Q: The target is a plasmid stabilization protein from Verrucomicrobiota, possibly a single domain of it.

Target sequence: MKSQPVEYLERIEDDLLQAFDFYDSWLADGAEKFTEKFDDAIRWIEWNPELYPKKYRFYRRVILQRSYYAVYYVIEERVTTVVAVLDMRQEPKRIRQMLEARRKLLRAKRNQKWRR

Starting binder: ERRRSRSTAARLLVAFYRFFRAVDRGEIDFDTDEDDDAAAARLAALAAGLTGTPDPELVYRVAKYVVRRWRRRR

In silico complex, binder last:
């Protein structure tokens, strides 16, 4: 297995800010504590993209330690792309629908960068 | 170095998140009549040196996103 750089889909900033709101309502310094868990997971994903299992199609999932949130990512040819950071208490159908919507955004981003 | 792709954007996000919480509490006077781009540039300048390795383009991009979201929410 080979390490690869991690990229983020644009919508990840929305996901992170939403998680900040949740954790801050629940814990003192909640946004900072969440960010530590997120950064740690990203470090592991960068080191070994195949460390965590596929949970739906080609989407891999890492559950953030002692958290309701998970990071969803895909392994591409030269990069690993984080596509969503989602609360796992949602119904699996809603999670799958969100992942498919995010896939459309990723494909559109690739088409805009490459002339096709 | 450990800080490149692992934490920079998320650390900037949480720092800006805290900043706007302070603005909302009236502890910091930030909002003016300037447009989003000017406000983002001003926020990015305030943040210069707050992170360990500020990429100015990344700092500005994240600042612009947070400013726009904060203004929409008000």
């Amino acid at each position: 297995m080979k390490s690869q750089p991690v990229e983020y889909l644009e919508r990840i900033e929305d996901d992170l800010l939403q998680a900040f709101d949740f954790y801050d309502s629940w814990l003192a310094d909640g946004a900072e504590k969440f960010t530590e868990k997120f950064d740690d997971a990203i470090r592991w994903i960068e080191w070994n993209p195949e460390l965590y299992p596929k949970k739906y199609r080609f989407y891999r999932r890492v559950i953030l330690q002692r958290s309701y949130y998970a990071v969803y990512y895909v392994i591409e040819e030269r990069v690993t792309t984080v596509v969503a950071v989602l609360d796992m208490r949602q119904e699996p159908k809603r999670i799958r629908q969100m992942l498919e919507a995010r896939r459309k955004l990723l494909r559109a981003k690739r088409n805009q960068k490459w002339r096709r | 170095e450990r800080r490149r792709s692992r934490s920079t954007a998320a650390r900037l996000l949480v720092a800006f998140y805290r900043f706007f919480r302070a603005v909302d509490r009236g502890e910091i006077d930030f909002d003016t009549d300037e447009d989003d781009d000017a406000a983002a540039a001003r926020l990015a300048a305030l943040a210069a040196g707050l992170t360990g390795t500020p990429d100015p383009e990344l700092v500005y991009r994240v600042a612009k996103y947070v400013v726009r979201r904060w203004r929409r929410r008000r």

A: Every structure and every effect on binding here is a computed judgement of a modelled interface, not a measurement.

Q: Is L to N at position 13 of the binder tolerated without loss of predicted affinity?

A: No, predicted affinity falls. Binder L13, in helix 1, rests against target E13, L16, L17 and F20, and with asparagine no reliable bound arrangement emerges. A polar amide probably suits this largely hydrophobic patch poorly. The starting binder remains the parent sequence.

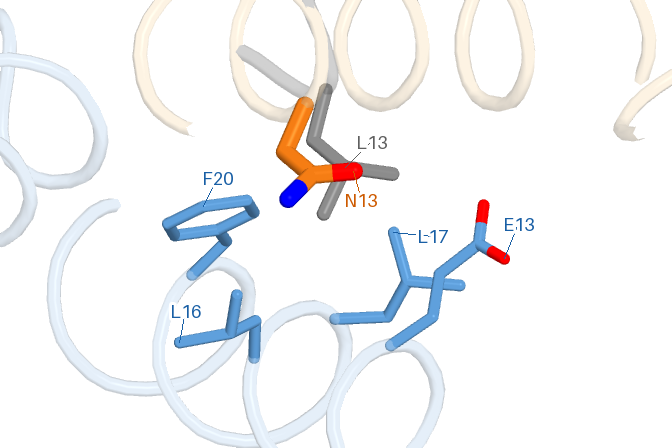
L to N at binder position 13, with the old side chain gray, the new one orange, and target E13, L16, L17 and F20 blue. Only one of the repeated predictions is pictured each time, with dashes for its possible hydrogen bonds; only those that persist from model to model count as bonds in the text.

Q: Is Y to H at position 65 favourable for binding?

A: Yes, it is predicted to be favourable, and this design becomes the parent sequence. The tyrosine, in helix 3, touches target E13, D14 and L17 and hydrogen-bonds to D14. Histidine keeps the E13 contact and a bond to D14, while binder R6 gains a salt bridge to target E46. A smaller side chain may fit more easily here.

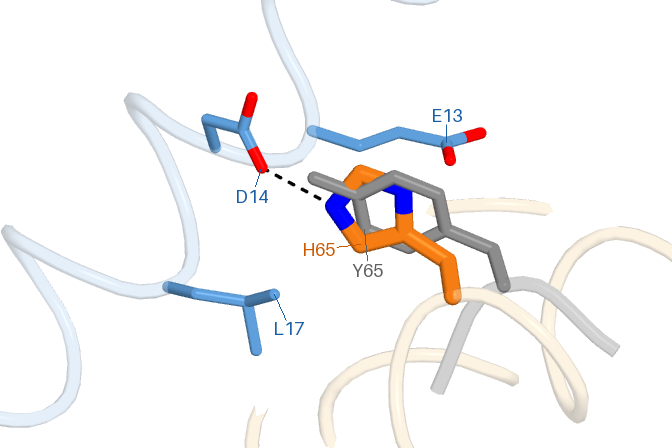
Y to H at position 65, beside target E13, D14 and L17.

Q: Is R to Y at position 61 better, worse or the same as the parent sequence?

A: Worse, in the prediction. Binder R61, in helix 3, forms salt bridges with target E10 and E13, whereas tyrosine only leans on E13. These glutamates appear to prefer a positive partner, and arginine stays.

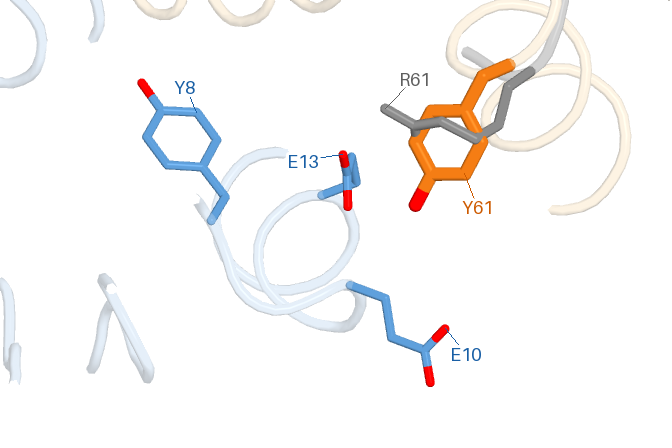
R to Y at position 61, with target Y8, E10 and E13.

Q: Does predicted affinity survive R to Y at position 21?

A: No, it drops sharply, and the substitution is discarded. Binder R21, in helix 1, pairs with target D24, and the tyrosine design has no dependable docking. Losing a positive charge beside the aspartate, or adding a bulky ring, could be responsible.

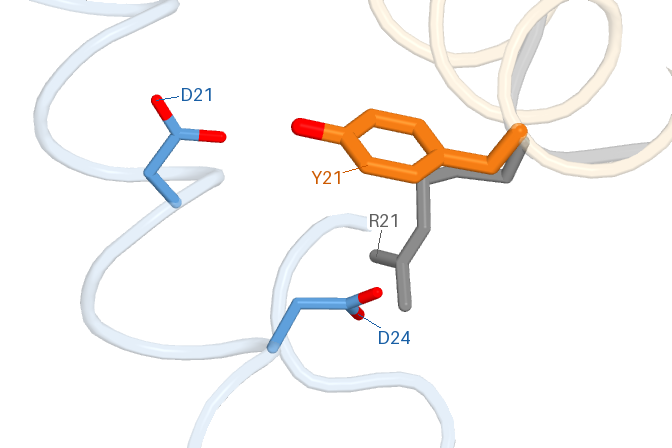
R to Y at position 21, overlaid on the parent's pose near target D21 and D24.

Q: Would Y to A at position 17 favour binding?

A: No, it is predicted to be strongly unfavourable. Binder Y17, in helix 1, lies against target L17, F20, D21, D24 and A31 and hydrogen-bonds to D21. Alanine offers neither the broad ring nor the hydroxyl, and the modelled complex becomes uncertain. Tyrosine stays, apparently as an anchor.

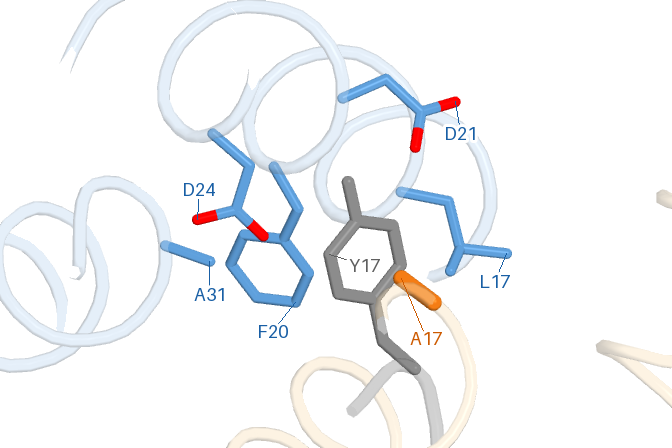
Y to A at position 17, among target L17, F20, D21, D24 and A31.

Q: How does R to I at position 69 compare with the parent sequence?

A: It is computed to be about the same, so the parent stands. Binder R69, in helix 3, touches target L17 and forms a salt bridge with D21. Isoleucine gives up the bridge, keeps L17 and adds D14, while binder V14 trades target A31 for T35. The charge at 69 seems dispensable.

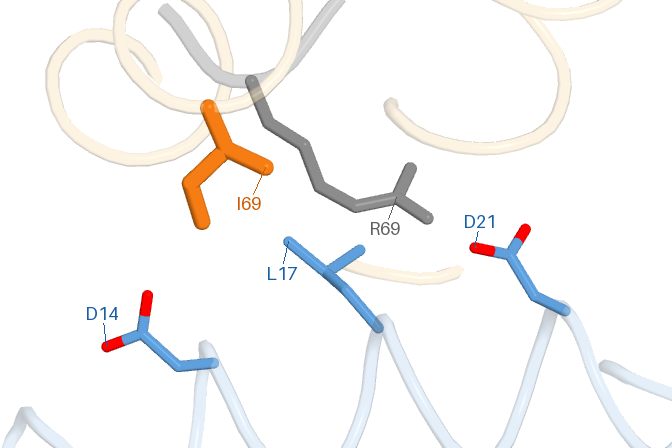
R to I at position 69, with target D14, L17 and D21.

Q: Are R to W at position 6, V to H at 14 and Y to E at 17 tolerated together?

A: No, much predicted affinity is lost, and none is kept. In the parent, binder loop residue R6 contacts target Y8, I42 and E46, and binder V14 meets target F20, A31 and E32. The new design has no trustworthy placement. Swapping binder Y17 for an acid near target aspartates is a plausible cause, but the three effects cannot be separated.

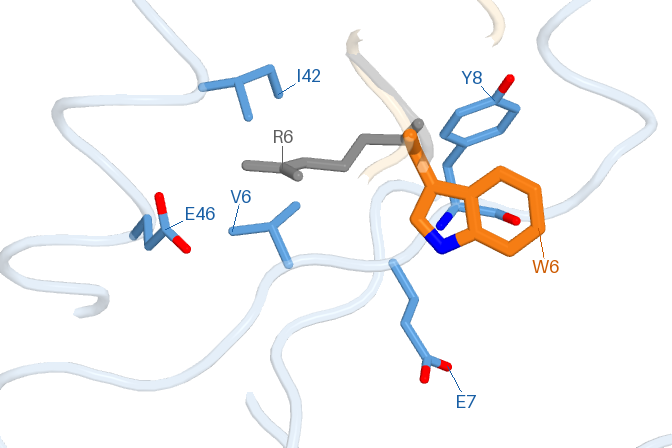
R to W at position 6, overlaid on the parent's pose near target Y8, I42 and E46.

Q: Is R to Q at position 11 a favourable change?

A: It is predicted to be neutral and is not adopted. Binder R11, in helix 1, only grazes target T35 and D39 in this parent. Glutamine hydrogen-bonds to D39, and binder V14 picks up target T35, without evident benefit. Position 11 seems to contribute little.

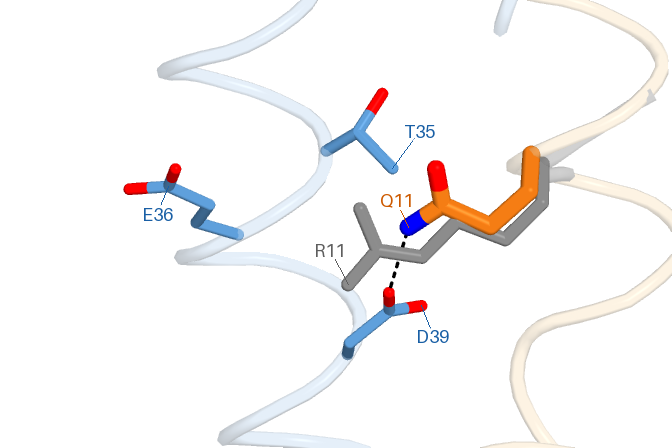
R to Q at position 11, near target T35, E36 and D39.

Q: Is a design with R to K at position 3, R to Y at 11, L to V at 13 and R to Y at 61 better, worse or the same?

A: Worse, as modelled, so it is set aside. Lysine 3 makes no lasting contact, tyrosine 11 rests on target T35 and D39, and valine 13 keeps target L16, L17 and F20. Tyrosine 61 bonds to the target E10 backbone but forfeits both salt bridges, and binder H65 loses its bond to target D14. The position 61 substitution, harmful alone, is the likeliest suspect.

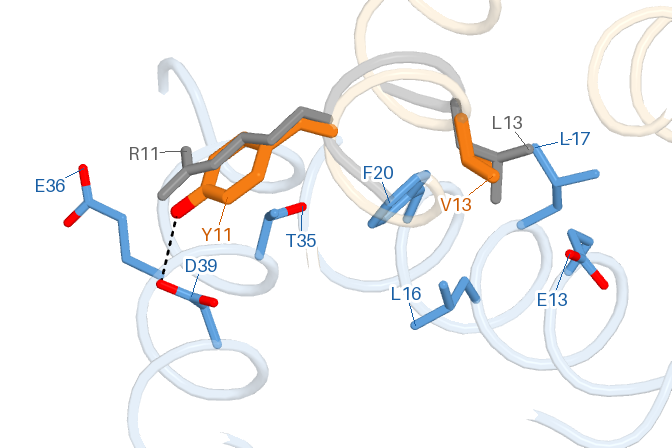
L to V at position 13 and R to Y at 11, with target L16, L17, F20, T35 and D39.

Q: Is V to L at position 14 tolerated?

A: Yes, and predicted affinity even improves, making this the parent sequence. Leucine, in helix 1, retains valine's contacts with target F20, A31 and E32 and also reaches T35, although binder H65 slips off target E13. The longer hydrophobic side chain probably fills this space more completely.

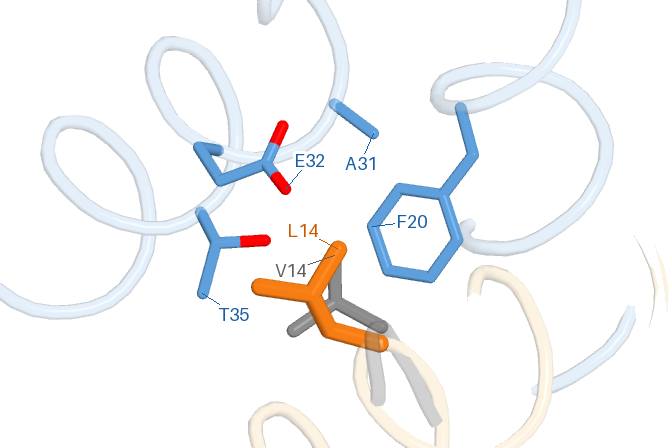
V to L at position 14, against target F20, A31, E32 and T35.

Q: Are R to Y at position 6, L to S at 13, and R to K at both 18 and 21 favourable together?

A: No, the prediction is unfavourable, and the parent stands. Tyrosine 6 touches target Y8 and I42 and hydrogen-bonds to E46, but serine 13 keeps only target F20. Binder R18 bridges to target D24 and E32, whereas lysine holds only E32. Lysine 21, like the arginine, makes marginal contact. The losses at 13 and 18 may outweigh the gains, though neither is isolated.

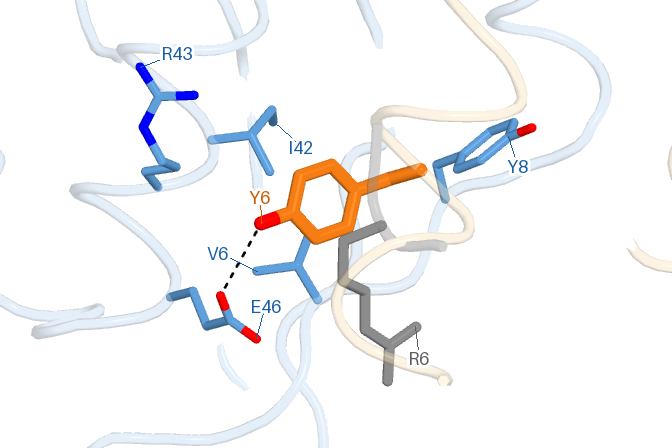
R to Y at position 6, with the parent overlaid on the new pose near target Y8, I42 and E46.

Q: How do L to V at position 13, R to K at 21 and L to R at 58 compare with the parent sequence?

A: Predicted binding is about the same, and they are not retained. Valine 13 preserves leucine's contacts with target E13, L16, L17 and F20, suggesting that a smaller residue can serve if it is hydrophobic. Lysine 21 brushes target D21 instead of D24, and position 58 has no consistent contact either way.

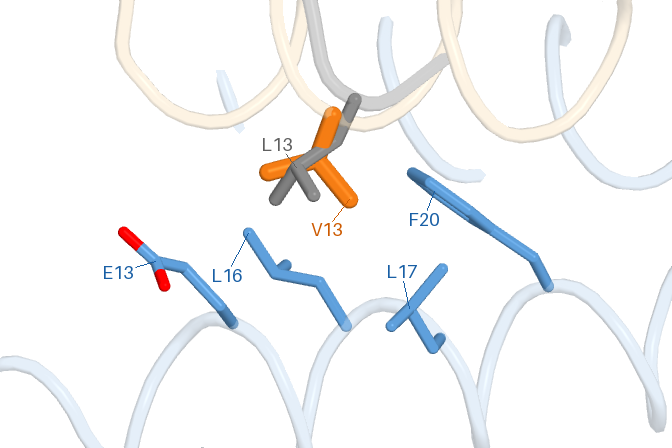
L to V at position 13, against target E13, L16, L17 and F20.

Q: Is R to Y at position 21 tolerated in the present parent sequence?

A: No, predicted affinity again falls steeply, with no credible docking, so arginine stays. Here binder R21 only skims target D24, so its contacts do not explain a loss this large.

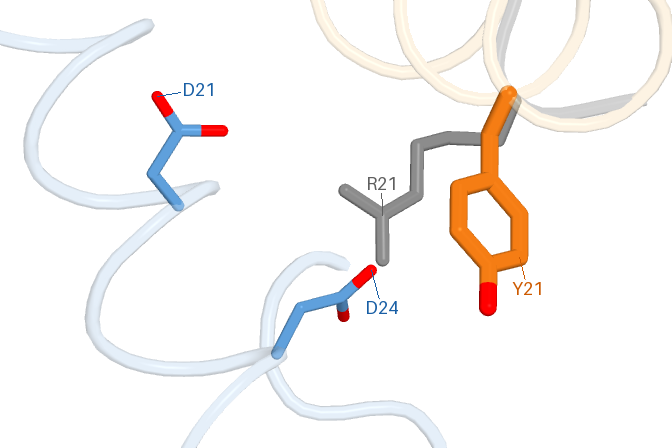
R to Y at position 21, overlaid on the present parent's pose beside target D21 and D24.

Q: Do R to W at position 11, Y to L at 17 and R to A at 73 favour binding?

A: No, they are predicted to be very unfavourable and are dropped. The model cannot place this design with any certainty. In the parent, binder R11 pairs with target D39, binder R73 grazes target D21, and binder Y17 hydrogen-bonds to target D21 and the F20 backbone. Leucine's side chain cannot make those bonds, which may matter, but the blame cannot be assigned.

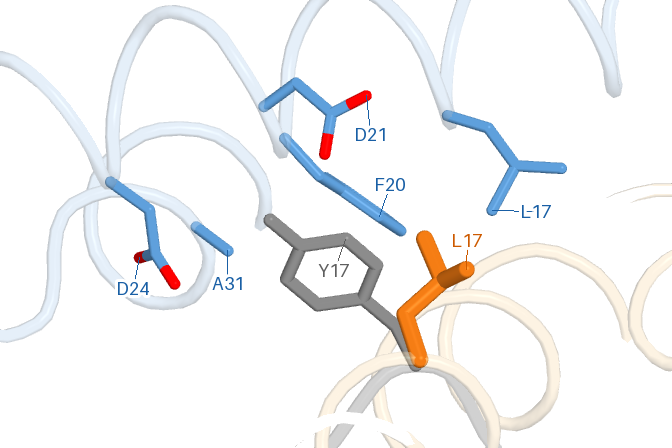
Y to L at position 17, overlaid on the parent's pose among target L17, F20, D21 and A31.

Q: Is Y to R at position 17 better, worse or the same?

A: Far worse, by prediction, so tyrosine remains. Arginine keeps target F20 and forms salt bridges with D21 and D24, but loses L17 and A31, and binder R18 loses its own bridge to target D24. Complementary charge apparently cannot replace the ring's fit.

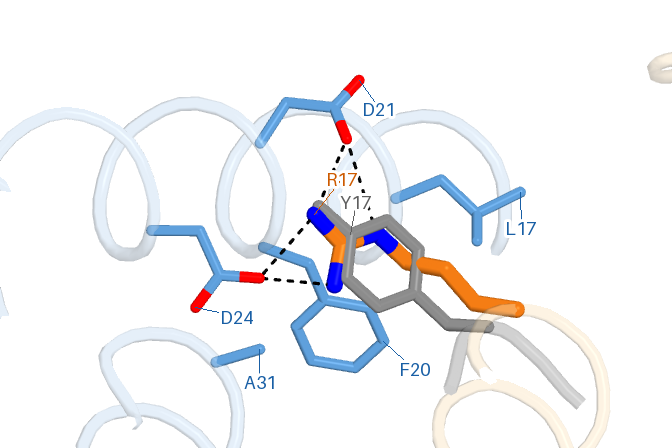
Y to R at position 17, with target L17, F20, D21, D24 and A31.

Q: Are A to L at position 9, R to E at 11, L to V at 13 and R to Y at 69 tolerated together?

A: Yes, predicted affinity even rises, and all four enter the parent sequence. Leucine 9 adds target E13 to alanine's contact with Y8, and valine 13 keeps its patch. Tyrosine 69 lies along target L17, Q18 and D21, replacing the D21 salt bridge with a hydrogen bond. Glutamate 11 puts like charge beside target D39, and binder R61 loses its bridge to target E10. Broader packing may outweigh these costs, but no single substitution can take the credit.

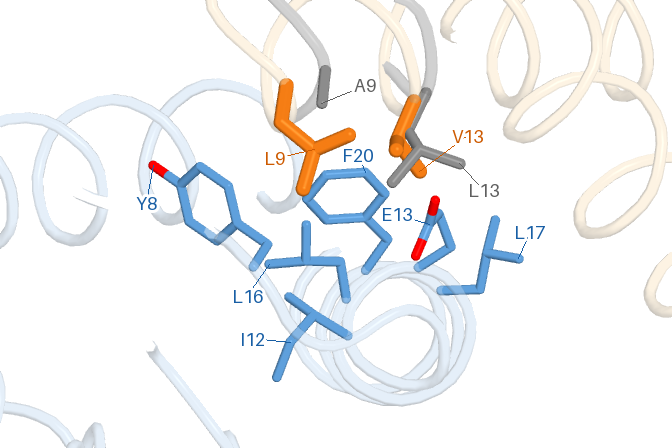
L to V at position 13 and A to L at 9, with target Y8, E13, L16, L17 and F20.

Q: Is V to A at position 62 favourable?

A: It is computed to be neutral, so valine stays. Binder V62, in helix 3, rests on target E13, which alanine scarcely reaches, and binder Y69 loses target Q18. Both contacts seem minor.

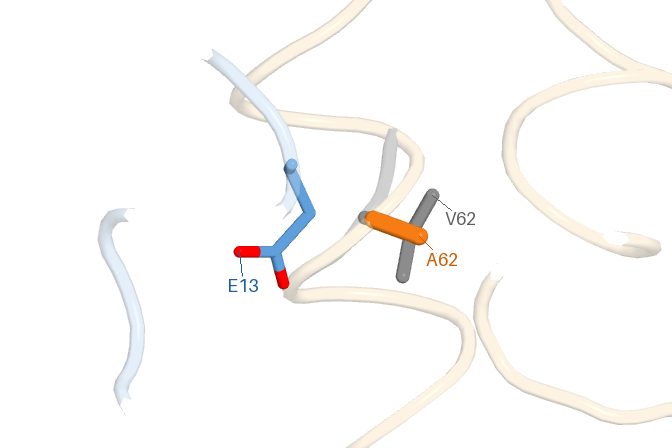
V to A at position 62, next to target E13.

Q: Is a design with S to L at position 7, A to R at 22 and H to A at 65 better, worse or the same?

A: Better, in the prediction, and it becomes the parent sequence. Positions 7 and 22 make no sustained target contact before or after. Alanine 65 keeps target E13 but gives up histidine's hydrogen bonds to E10 and D14. Those bonds appear dispensable, but the contacts do not account for the gain.

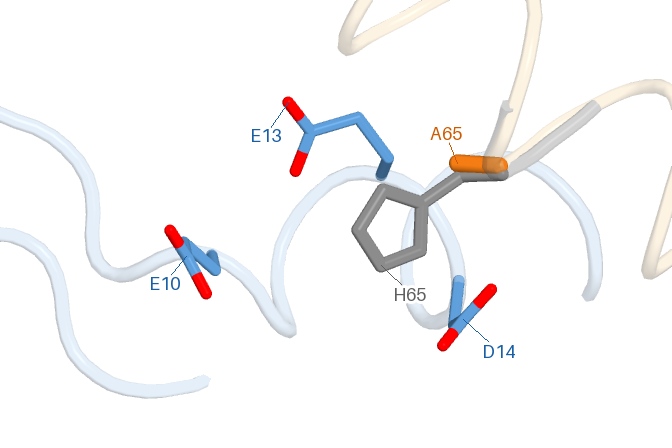
H to A at position 65, near target E10, E13 and D14.

Q: Are T to V at position 51, V to M at 66 and R to K at 73 tolerated?

A: Yes, with predicted affinity essentially unchanged, so the parent stands. Loop position 51 remains uninvolved, methionine 66 touches target L17 as valine does, and lysine 73 preserves the salt bridge to target D21. Each contact keeps its chemical character, which probably explains the tie.

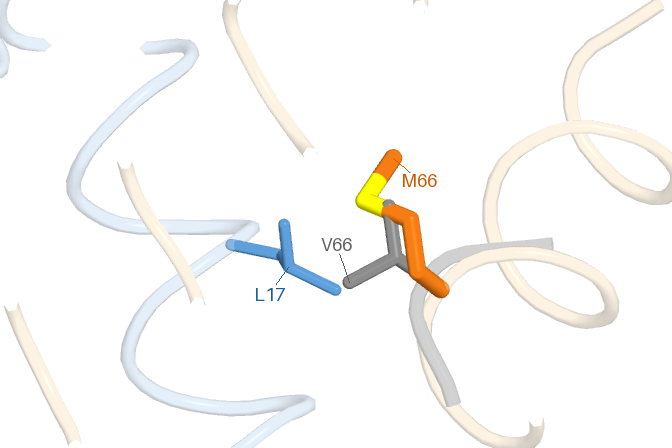
V to M at position 66, against target L17.

Q: Which design is best overall?

A: The one that introduces leucine 7, arginine 22 and alanine 65, and inherits leucine 9, glutamate 11, valine 13, leucine 14 and tyrosine 69. Its interface is confidently modelled, and its predicted binding is far better than the starting binder's.

Final binder: ERRRSRLTLAELVLAFYRFFRRVDRGEIDFDTDEDDDAAAARLAALAAGLTGTPDPELVYRVAKAVVRYWRRRR

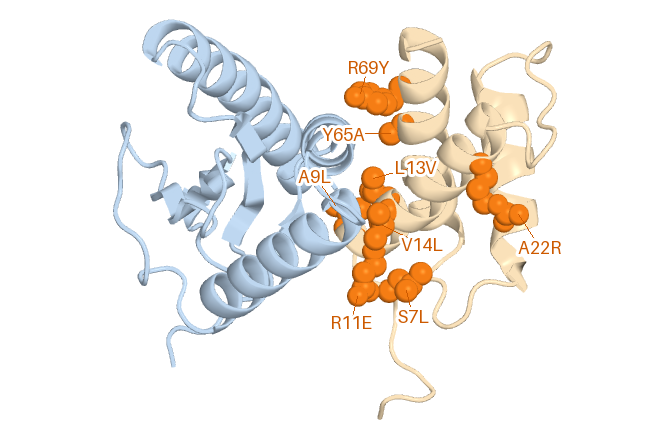
The whole final complex, with the target pale blue, the binder pale orange, and side chains that differ from the start as orange spheres.

Q: What does this target want from a binder?

A: The predictions favour hydrophobic side chains over target L16, L17, F20 and A31, bordered by partners for its acidic residues. Binder helix 1 supplies the core: leucine or valine at 13, leucine at 14, and above all tyrosine at 17, combining ring contact with hydrogen bonding.

Around that core, they favour arginine at binder 61 for target E13, and the best design retains arginine at binder 18 for target D24 and E32. Position 21 keeps arginine, with lysine apparently acceptable. Position 65 does well with residues smaller than tyrosine. Position 69 accepts several side chains that touch target L17, and position 11 is permissive.

The predictions argue against small polar residues at binder 13, tyrosine at 21 or 61, and replacing tyrosine 17, even with a residue that adds salt bridges.